# Tuning a nanobody against a fungal Cx9C domain protein

The target is an IMS import disulfide relay-system CHCH-CHCH-like Cx9C domain-containing protein from the fungal class Tremellomycetes. The site is almost entirely helical, with aliphatic and aromatic side chains interspersed among polar and charged ones.

Target sequence: MDLSYNVVAANCATQMAKYQECVLKNQAGDWNQICRPEGRALAACADAAVPHLAELKASCAEQIATYRQCLEKHSSQPDEVISKNCGGLMKTLWECTEKTVADIEKREAGEKKLI

Starting nanobody (VHH) sequence: EVQLVESGGGLVQAGGSLRLSCAASGFTVEYNHMDWYRQAPGKQRVVVASIIVGDKTSYSNSVKGRFTISRDNAKNTVYLQMNSLKPEDTAVYYCAAPVPRLLTGRAFRYWGQGTQVTVSS

Backbone model:
């Protein structure tokens, strides 16, 4: 599930705009490196604003760490090389996040049924 | 999973118009940076139009005044309206999105498979 929708837009509009403006200005260059401060600021705001994000990070910590290692290993290479070498790990991470979100949603639906 | 699917390409005479569509799934186009790129034969893939949060748009100098990027948030779809087409606009057009991954801190640019636009003189 993409976590950048309504909650982030509602609570992190400034950080979202700054990040997207940075990427827009730097699309021809190494925008991931250049815009890393803006990306980290957006991530930090999202951590405070998105329900259960800390739980999601904890549940998928191994997949996050593995993917981050792959990105660091290939950090100076073009996006196509990064996608080829790390895309499978990103898909594994995304699958973990989808399962965790589904589990949280089931838990919260059960909680709403309790009086 | 993120998917982007372009459509609307084809053959058109110079001076004509086309509208390209990019249907997105796996994320919401409303709040995200969306781009149109093109790649002419033997050339690098280059951005021609962008839309970011708040519907702020940007265009390359070669397409300003002729191309318009827009989105329909209900259909989760981005459009490129191309008017006054020239032979030099001939290219494969790609929809792209630099989707931030809040869990890992690195955005990854997702690409569609492309749609061919051919402008004959």
């Amino acid at each position: 599930m993409d976590l950048s929708y309504n909650v982030v837009a509602a609570n992190c509009a400034t950080q979202m705009a700054k990040y997207q403006e940075c990427v827009l200005k730097n699309q021809a260059g190494d925008w991931n490196q250049i815009c890393r401060p803006e990306g980290r600021a957006l991530a930090a705001c999202a951590d405070a604003a998105v329900p259960h994000l800390a739980e999601l990070k904890a549940s998928c910590a191994e997949q996050i760490a593995t993917y981050r290692q792959c990105l660091e290993k290939h950090s100076s290479q073009p996006d196509e090389v990064i996608s080829k070498n790390c895309g499978g790990l990103m898909k594994t991470l995304w699958e973990c996040t989808e399962k965790t979100v589904a589990d949280i949603e089931k838990r919260e639906a059960g909680e709403k049924k309790l009086i | 999973e993120v998917q982007l699917v372009e459509s609307g390409g084809g053959l058109v005479q110079a001076g004509g118009s086309l509208r390209l569509s990019c249907a997105a799934s796996g994320f919401t186009v409303e709040y995200n940076h969306m781009d149109w790129y093109r790649q002419a034969p033997g050339k690098q893939r280059v951005v021609v139009a962008s839309i970011i949060v708040g519907d702020k748009t940007s265009y390359s100098n070669s397409v300003k005044g002729r191309f318009t990027i827009s989105r329909d948030n209900a259909k989760n779809t981005v459009y490129l309206q191309m008017n006054s087409l020239k032979p030099e606009d001939t290219a494969v057009y790609y929809c792209a999105a630099p989707v931030p991954r809040l869990l890992t801190g690195r955005a990854f640019r997702y690409w569609g498979q492309g749609t061919q636009v051919t402008v004959s003189s």

Numbering runs sequentially along each chain, without an antibody scheme. All structures and outcomes here are predicted, and none has been measured.

At the start, the binder's CDR1 and CDR2 lie mainly along the target stretch from Met16 to Gln27, while CDR3 reaches across several helices. Each trial is compared with the incumbent, meaning the best design so far.

## The Leu24–Gln27 patch and the middle of CDR3

Trial 1, D35T, comes out far behind in the prediction. Asp35 in CDR1 hydrogen bonds to target Gln27, and with threonine there the model finds no reliable binding arrangement. A short, branched side chain may be unable to reach the amide as the carboxylate does.

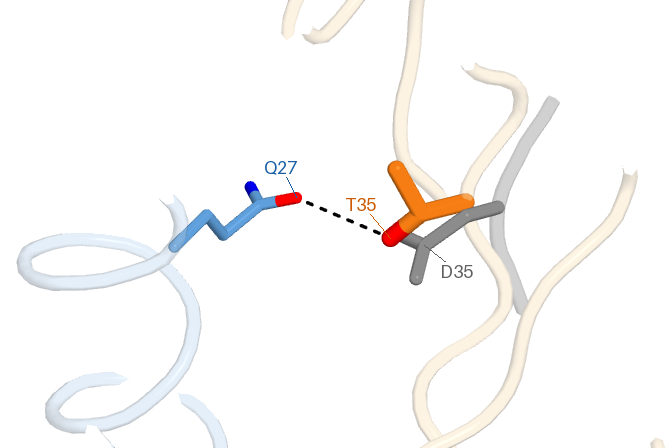
D35T beside target Gln27, with the old side chain in gray, the new one in orange and the target in blue. In every panel, a dashed line is a polar contact in that particular model; the text follows the consensus of the predictions, so the two can differ.

In trial 2, S58F, the predicted effect is strongly negative. Ser58 in CDR2 rests against target Leu24, whereas the variant cannot be placed with confidence. Phenylalanine is ordinarily a good partner for leucine, so the trouble may be a lack of room.

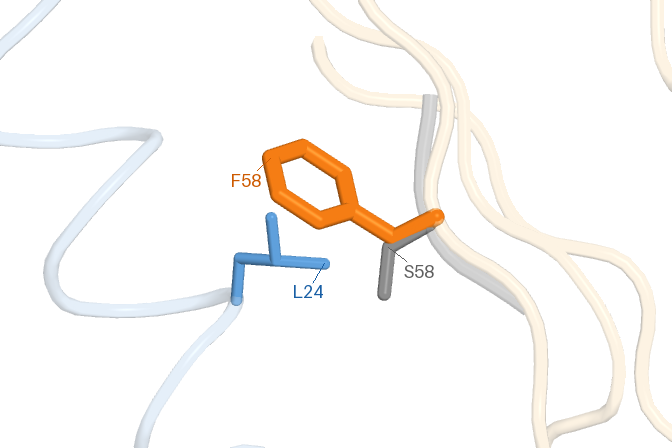
S58F near target Leu24, with the variant laid onto the incumbent's pose.

Trial 3 makes L102F, and the design is less likely to bind, by the model. Leu102 in CDR3 sits among target Leu3, Leu42 and Ala46, while the variant's placement is uncertain. Both side chains are hydrophobic, which suggests that shape matters here and a flat ring fits less well.

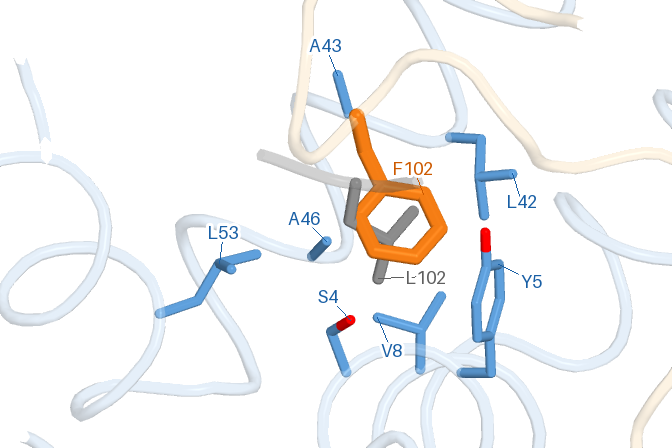
L102F with nearby target residues, including Val8, Leu42, Ala46 and Leu53.

With S58M, trial 4 falls far behind in the prediction. The serine's contact with target Leu24 again gives way to an uncertain complex. Flexible methionine fares much like rigid phenylalanine, pointing to size or the lost hydroxyl as the problem.

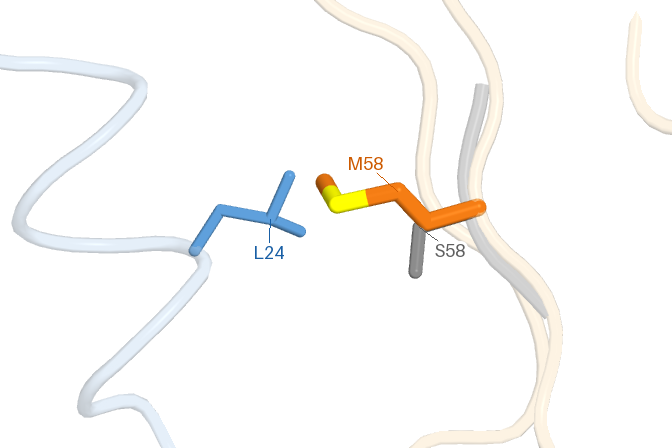
S58M superimposed on the incumbent's pose, next to target Leu24.

Trial 5 is T104L, whose predicted effect is large and negative. Thr104 in CDR3 touches target Tyr67 and hydrogen bonds through its backbone to target Arg68, but no dependable pose emerges for the variant. Leucine could in principle keep both interactions, so the contacts do not explain the result in this background.

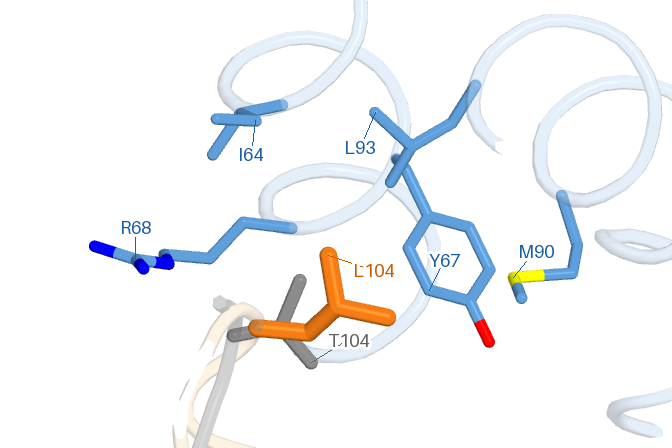
T104L among target Ile64, Tyr67, Arg68, Met90 and Leu93.

## The Gln20 helix and the CDR3 flank

Trial 6 combines H33N/D35N/I52Y/A107E and is much less likely to bind, by the model. In the incumbent, His33 and Asp35 hydrogen bond to target Gln27, Ile52 lies on the helix leading up to it, and Ala107 in CDR3 meets target Trp31. The variant has no trustworthy pose, and the loss cannot be assigned to any one substitution.

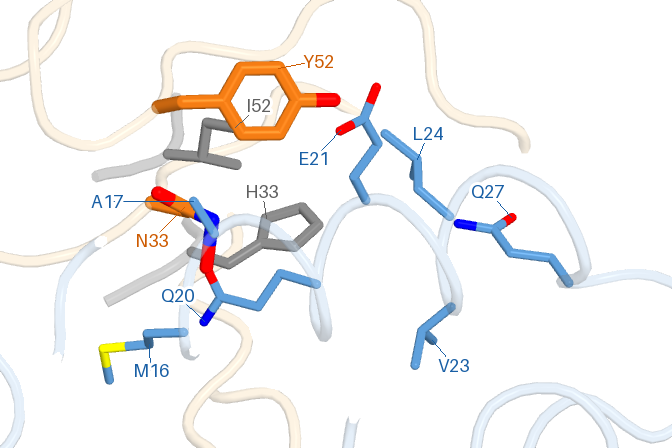
H33N and I52Y along the target stretch that includes Gln20, Glu21, Leu24 and Gln27.

For I52T, in trial 7, the predicted effect is sharply negative. Ile52 in CDR2 covers target Gln20, Glu21 and Leu24, and with threonine the docking becomes uncertain. Even polar residues have carbon stems to pack against, and the smaller, more polar threonine probably covers them poorly.

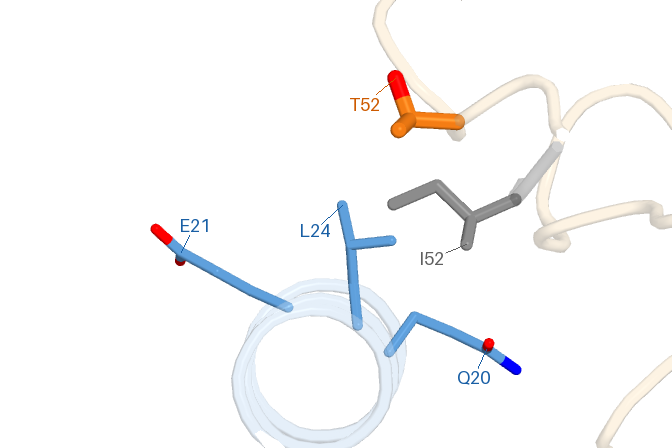
I52T facing target Gln20, Glu21 and Leu24.

Trial 8, N32I, comes out behind in the prediction. The binder's Asn32, in CDR1, only grazes target Gln20, yet the isoleucine variant cannot be positioned reliably. So faint a contact does not explain the loss, though an effect on loop shape is possible.

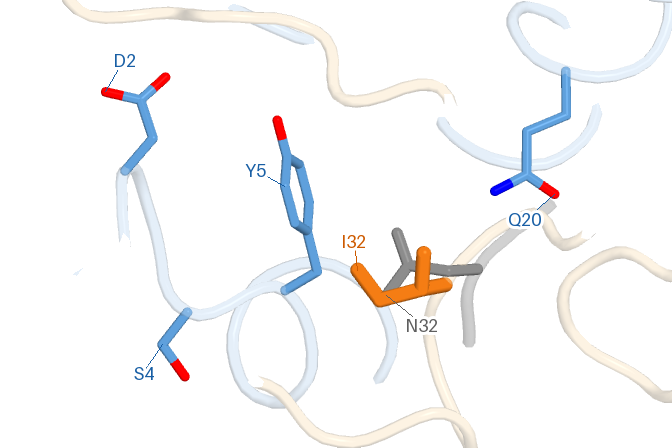
N32I with target Asp2, Ser4, Tyr5 and Gln20.

F108Y leaves the prediction about level in trial 9. Phe108 in CDR3 contacts target Ile82 and Ser83, whereas the tyrosine lies against target Tyr67 and Leu71. Binder Ser50 also gains a hydrogen bond to target Gln27. The ring seems to trade one surface for a comparable one, and the incumbent stays.

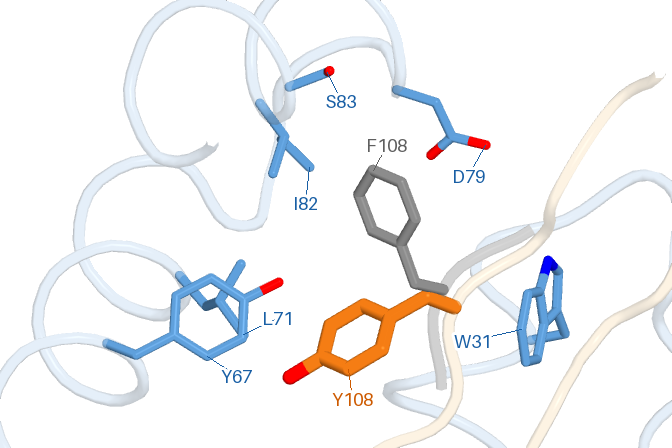
F108Y amid target residues including Tyr67, Leu71, Ile82 and Ser83.

Trial 10 tests I52Y alone and lands far behind in the prediction. The isoleucine's fit against target Gln20, Glu21 and Leu24 is replaced by no convincing arrangement. Together with the threonine result, this suggests a preference for a medium-sized aliphatic side chain.

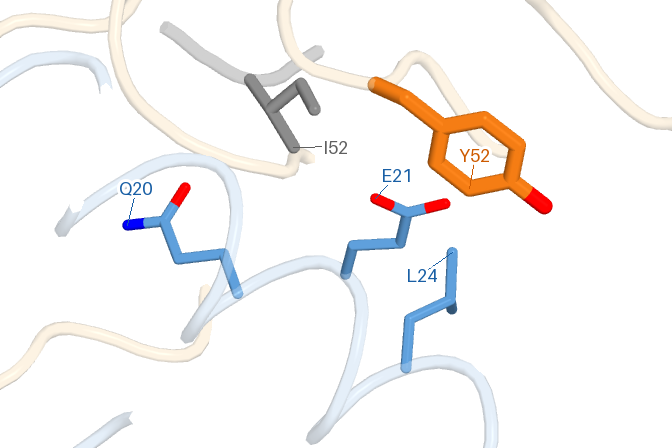
I52Y beside target Gln20, Glu21 and Leu24.

The predicted effect of H33L/L103A/R106L/F108Y, trial 11, is negative. Leu33 keeps the histidine's packing on target Gln20, Val23 and Leu24 but cannot hydrogen bond to Gln27, which gains binder Ser50 as a partner. Shortening Leu103 in CDR3 retains target Leu56 while giving up Lys57 and Ile64. Leu106 lies against target Tyr67, Arg68 and Leu71, and Tyr108 hydrogen bonds to target Ser83. The losses may outweigh the gains, but the trial does not separate them.

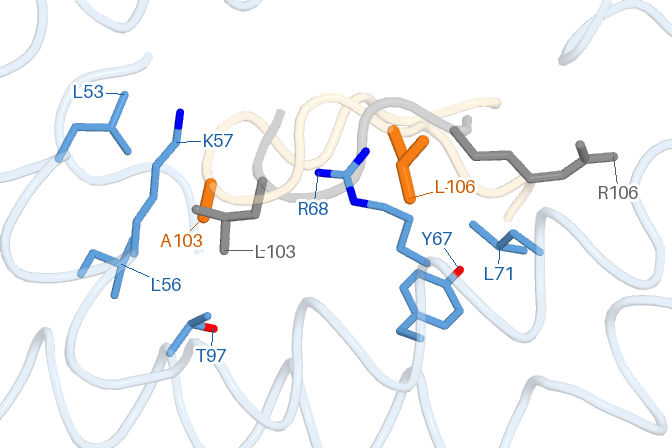
L103A and R106L with target residues including Leu56, Lys57, Tyr67, Arg68 and Leu71.

Trial 12, S58G, is less likely to bind, by the model. Glycine removes the side chain that meets target Leu24, and the complex becomes uncertain. With both larger and smaller replacements behind, serine plausibly offers a useful contact without crowding.

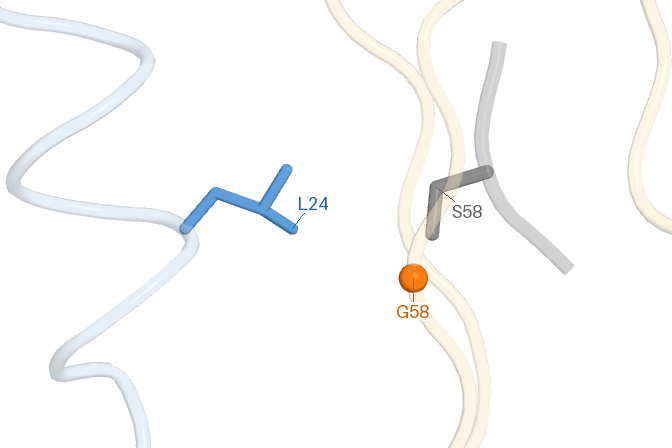
S58G next to target Leu24.

## Around Tyr19, Gln27 and Trp31

Trial 13, P100F, comes out far ahead in the prediction. Pro100 in CDR3 touches target Tyr19, and phenylalanine keeps that contact while extending to target Gly39, Leu42 and Ala43. Glycine and alanine leave shallow space on a helix face, which the ring probably fills. Elsewhere, binder Arg106 leaves target Asn32 and forms a salt bridge with Glu72, though it also nears the like-charged Arg68. Binder Tyr31 loses its hydrogen bond to target Asn6. This variant becomes the incumbent.

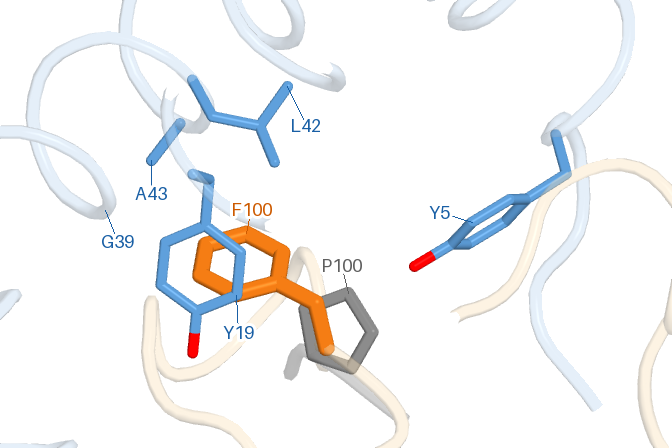
P100F with target Tyr5, Tyr19, Gly39, Leu42 and Ala43.

In trial 14, S50D, the predicted effect is roughly neutral. Ser50 in CDR2 only brushes target Leu24 and Gln27, while aspartate packs against the first and hydrogen bonds to the second. However, binder His33 loses its own bond to Gln27, and Ile52 its contact with Leu24. The target seems mostly to swap partners, and the substitution is not kept.

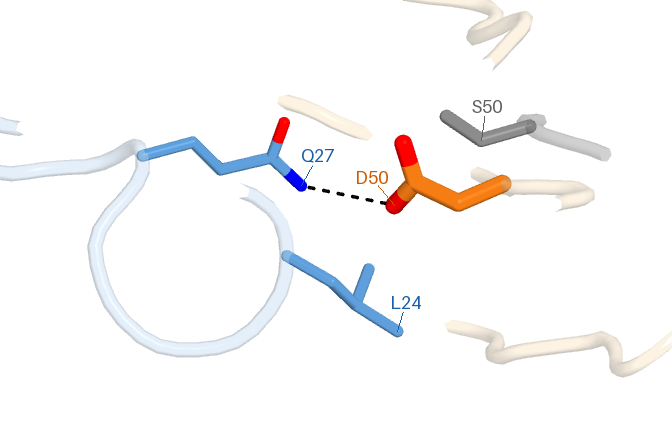
S50D near target Leu24 and Gln27.

With N32D/S50F/F100Y/R109K, trial 15 falls behind in the prediction. Tyr100 holds target Tyr19 and Leu42 but loses Gly39 and Ala43, perhaps because its hydroxyl is awkward to bury. Phe50 meets target Leu24, while binder His33 and Ile52 lose contact with target Gln20. Binder Asp32 and Lys109 behave much like the residues they replace. Either new ring could contribute to the loss, but neither is tested alone.

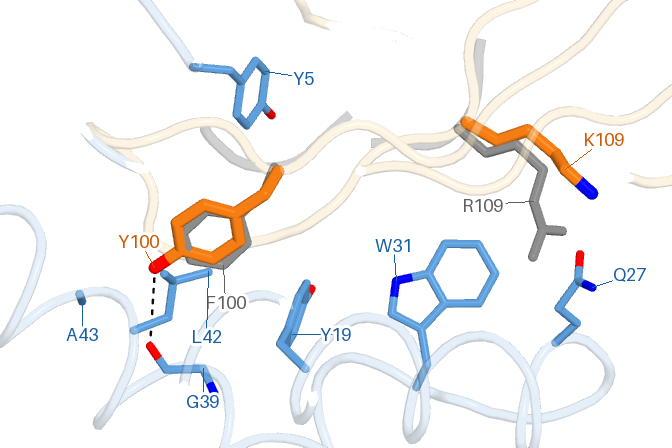
F100Y and R109K with target residues including Tyr19, Trp31, Gly39, Leu42 and Ala43.

Trial 16 makes A107G, and the design is more likely to bind, by the model. Glycine gives up alanine's packing on target Tyr19 and Trp31 but keeps the backbone hydrogen bond to target Asn32. Binder Leu103 now reaches target Thr97, Arg106 returns to target Asn32, and the binder's own Asn32 meets target Tyr5. Removing the methyl group may let CDR3 settle more comfortably. Gly107 joins Phe100 in the incumbent.

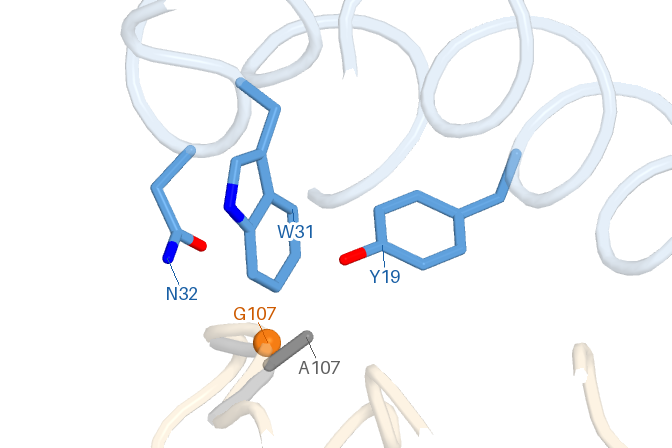
A107G beside target Tyr19, Trp31 and Asn32.

## The Met16 and Tyr67 surfaces

For V53I/P98V/T104L/R109Q, in trial 17, the predicted effect is positive. Ile53 in CDR2 adds target Met16 to the valine's contacts with Ala17 and Gln20. In CDR3, Val98 covers target Val23 and Trp31 as proline does, and Leu104 keeps target Tyr67 and the backbone bond to Arg68. Gln109 only skims target Trp31, surrendering the arginine's salt bridge to Asp79 and its bond to the Gln27 backbone. Hydrogen bonds appear from binder Asp35, Arg106 and the Gly107 backbone to target Gln27, Asn32 and Tyr19, respectively.

All four substitutions are carried forward, and none can take the credit alone. T104L by itself is far behind in trial 5, so its effect apparently depends on the surrounding sequence.

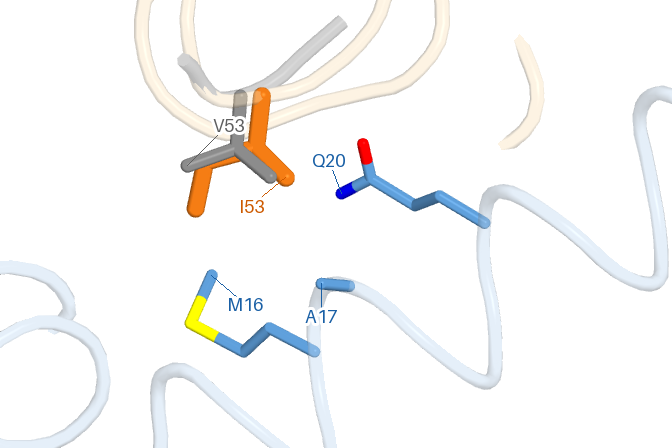
V53I against target Met16, Ala17 and Gln20.

Trial 18, L104D, comes out behind in the prediction. Aspartate forms a salt bridge with target Arg68 but loses the backbone bond to it and the packing on Tyr67. Binder Leu103 also leaves target Leu93, and Arg106 loses its bond to target Asn32. The charge pair probably fails to repay the lost packing and the cost of stripping water from a carboxylate. Leu104 stays.

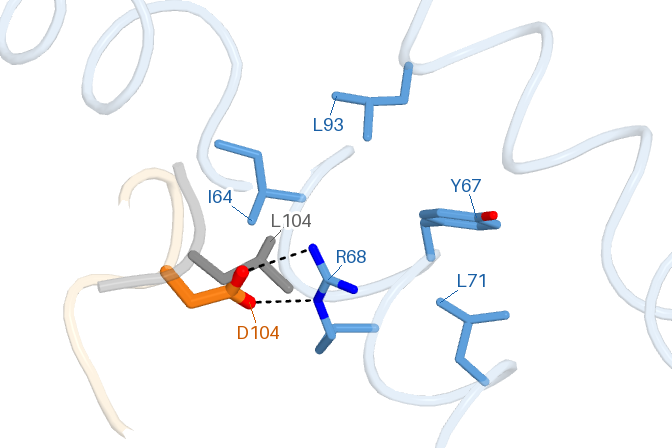
L104D among target Ile64, Tyr67, Arg68, Leu71 and Leu93.

## The whole interface

The best design is that of trial 17, which carries V53I/P98V/P100F/T104L/A107G/R109Q and is far more likely to bind than the start, by the model. Its interface is predicted with confidence.

Final sequence: EVQLVESGGGLVQAGGSLRLSCAASGFTVEYNHMDWYRQAPGKQRVVVASIIIGDKTSYSNSVKGRFTISRDNAKNTVYLQMNSLKPEDTAVYYCAAVVFRLLLGRGFQYWGQGTQVTVSS

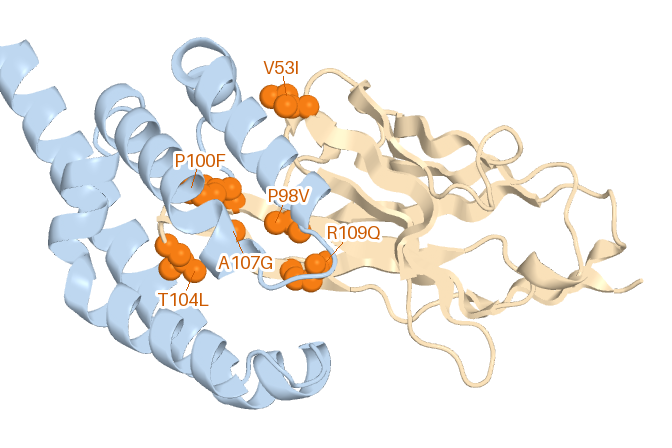
The final complex, with the target in pale blue, the binder in pale orange and the side chains that differ from the start as orange spheres.

In CDR3, the predictions most clearly favor phenylalanine at position 100, spanning target Tyr19, Gly39, Leu42 and Ala43, along with glycine at 107. The preferred design has aliphatic side chains at 98, 102, 103 and 104, and pairs Arg106 with target Glu72, although the evidence for 98, 103 and 106 comes only from combined substitutions. Position 108 accepts phenylalanine or tyrosine in the starting background.

In CDR1 and CDR2, the predictions favor keeping His33 and Asp35 as polar partners for target Gln27, isoleucine at 52 against the Gln20 helix, and a small serine at 58 beside target Leu24. Binder Tyr31 and Ile53 add packing and backbone bonds to target Gln20, and binder Lys56 pairs with target Glu21.

The model disfavors isoleucine at binder position 32, threonine at 35, threonine or tyrosine at 52, bulk or glycine at 58, phenylalanine at 102 and aspartate at 104. Overall, it favors hydrophobic side chains sized to the available space, and gives little reward for a new polar contact that displaces existing ones.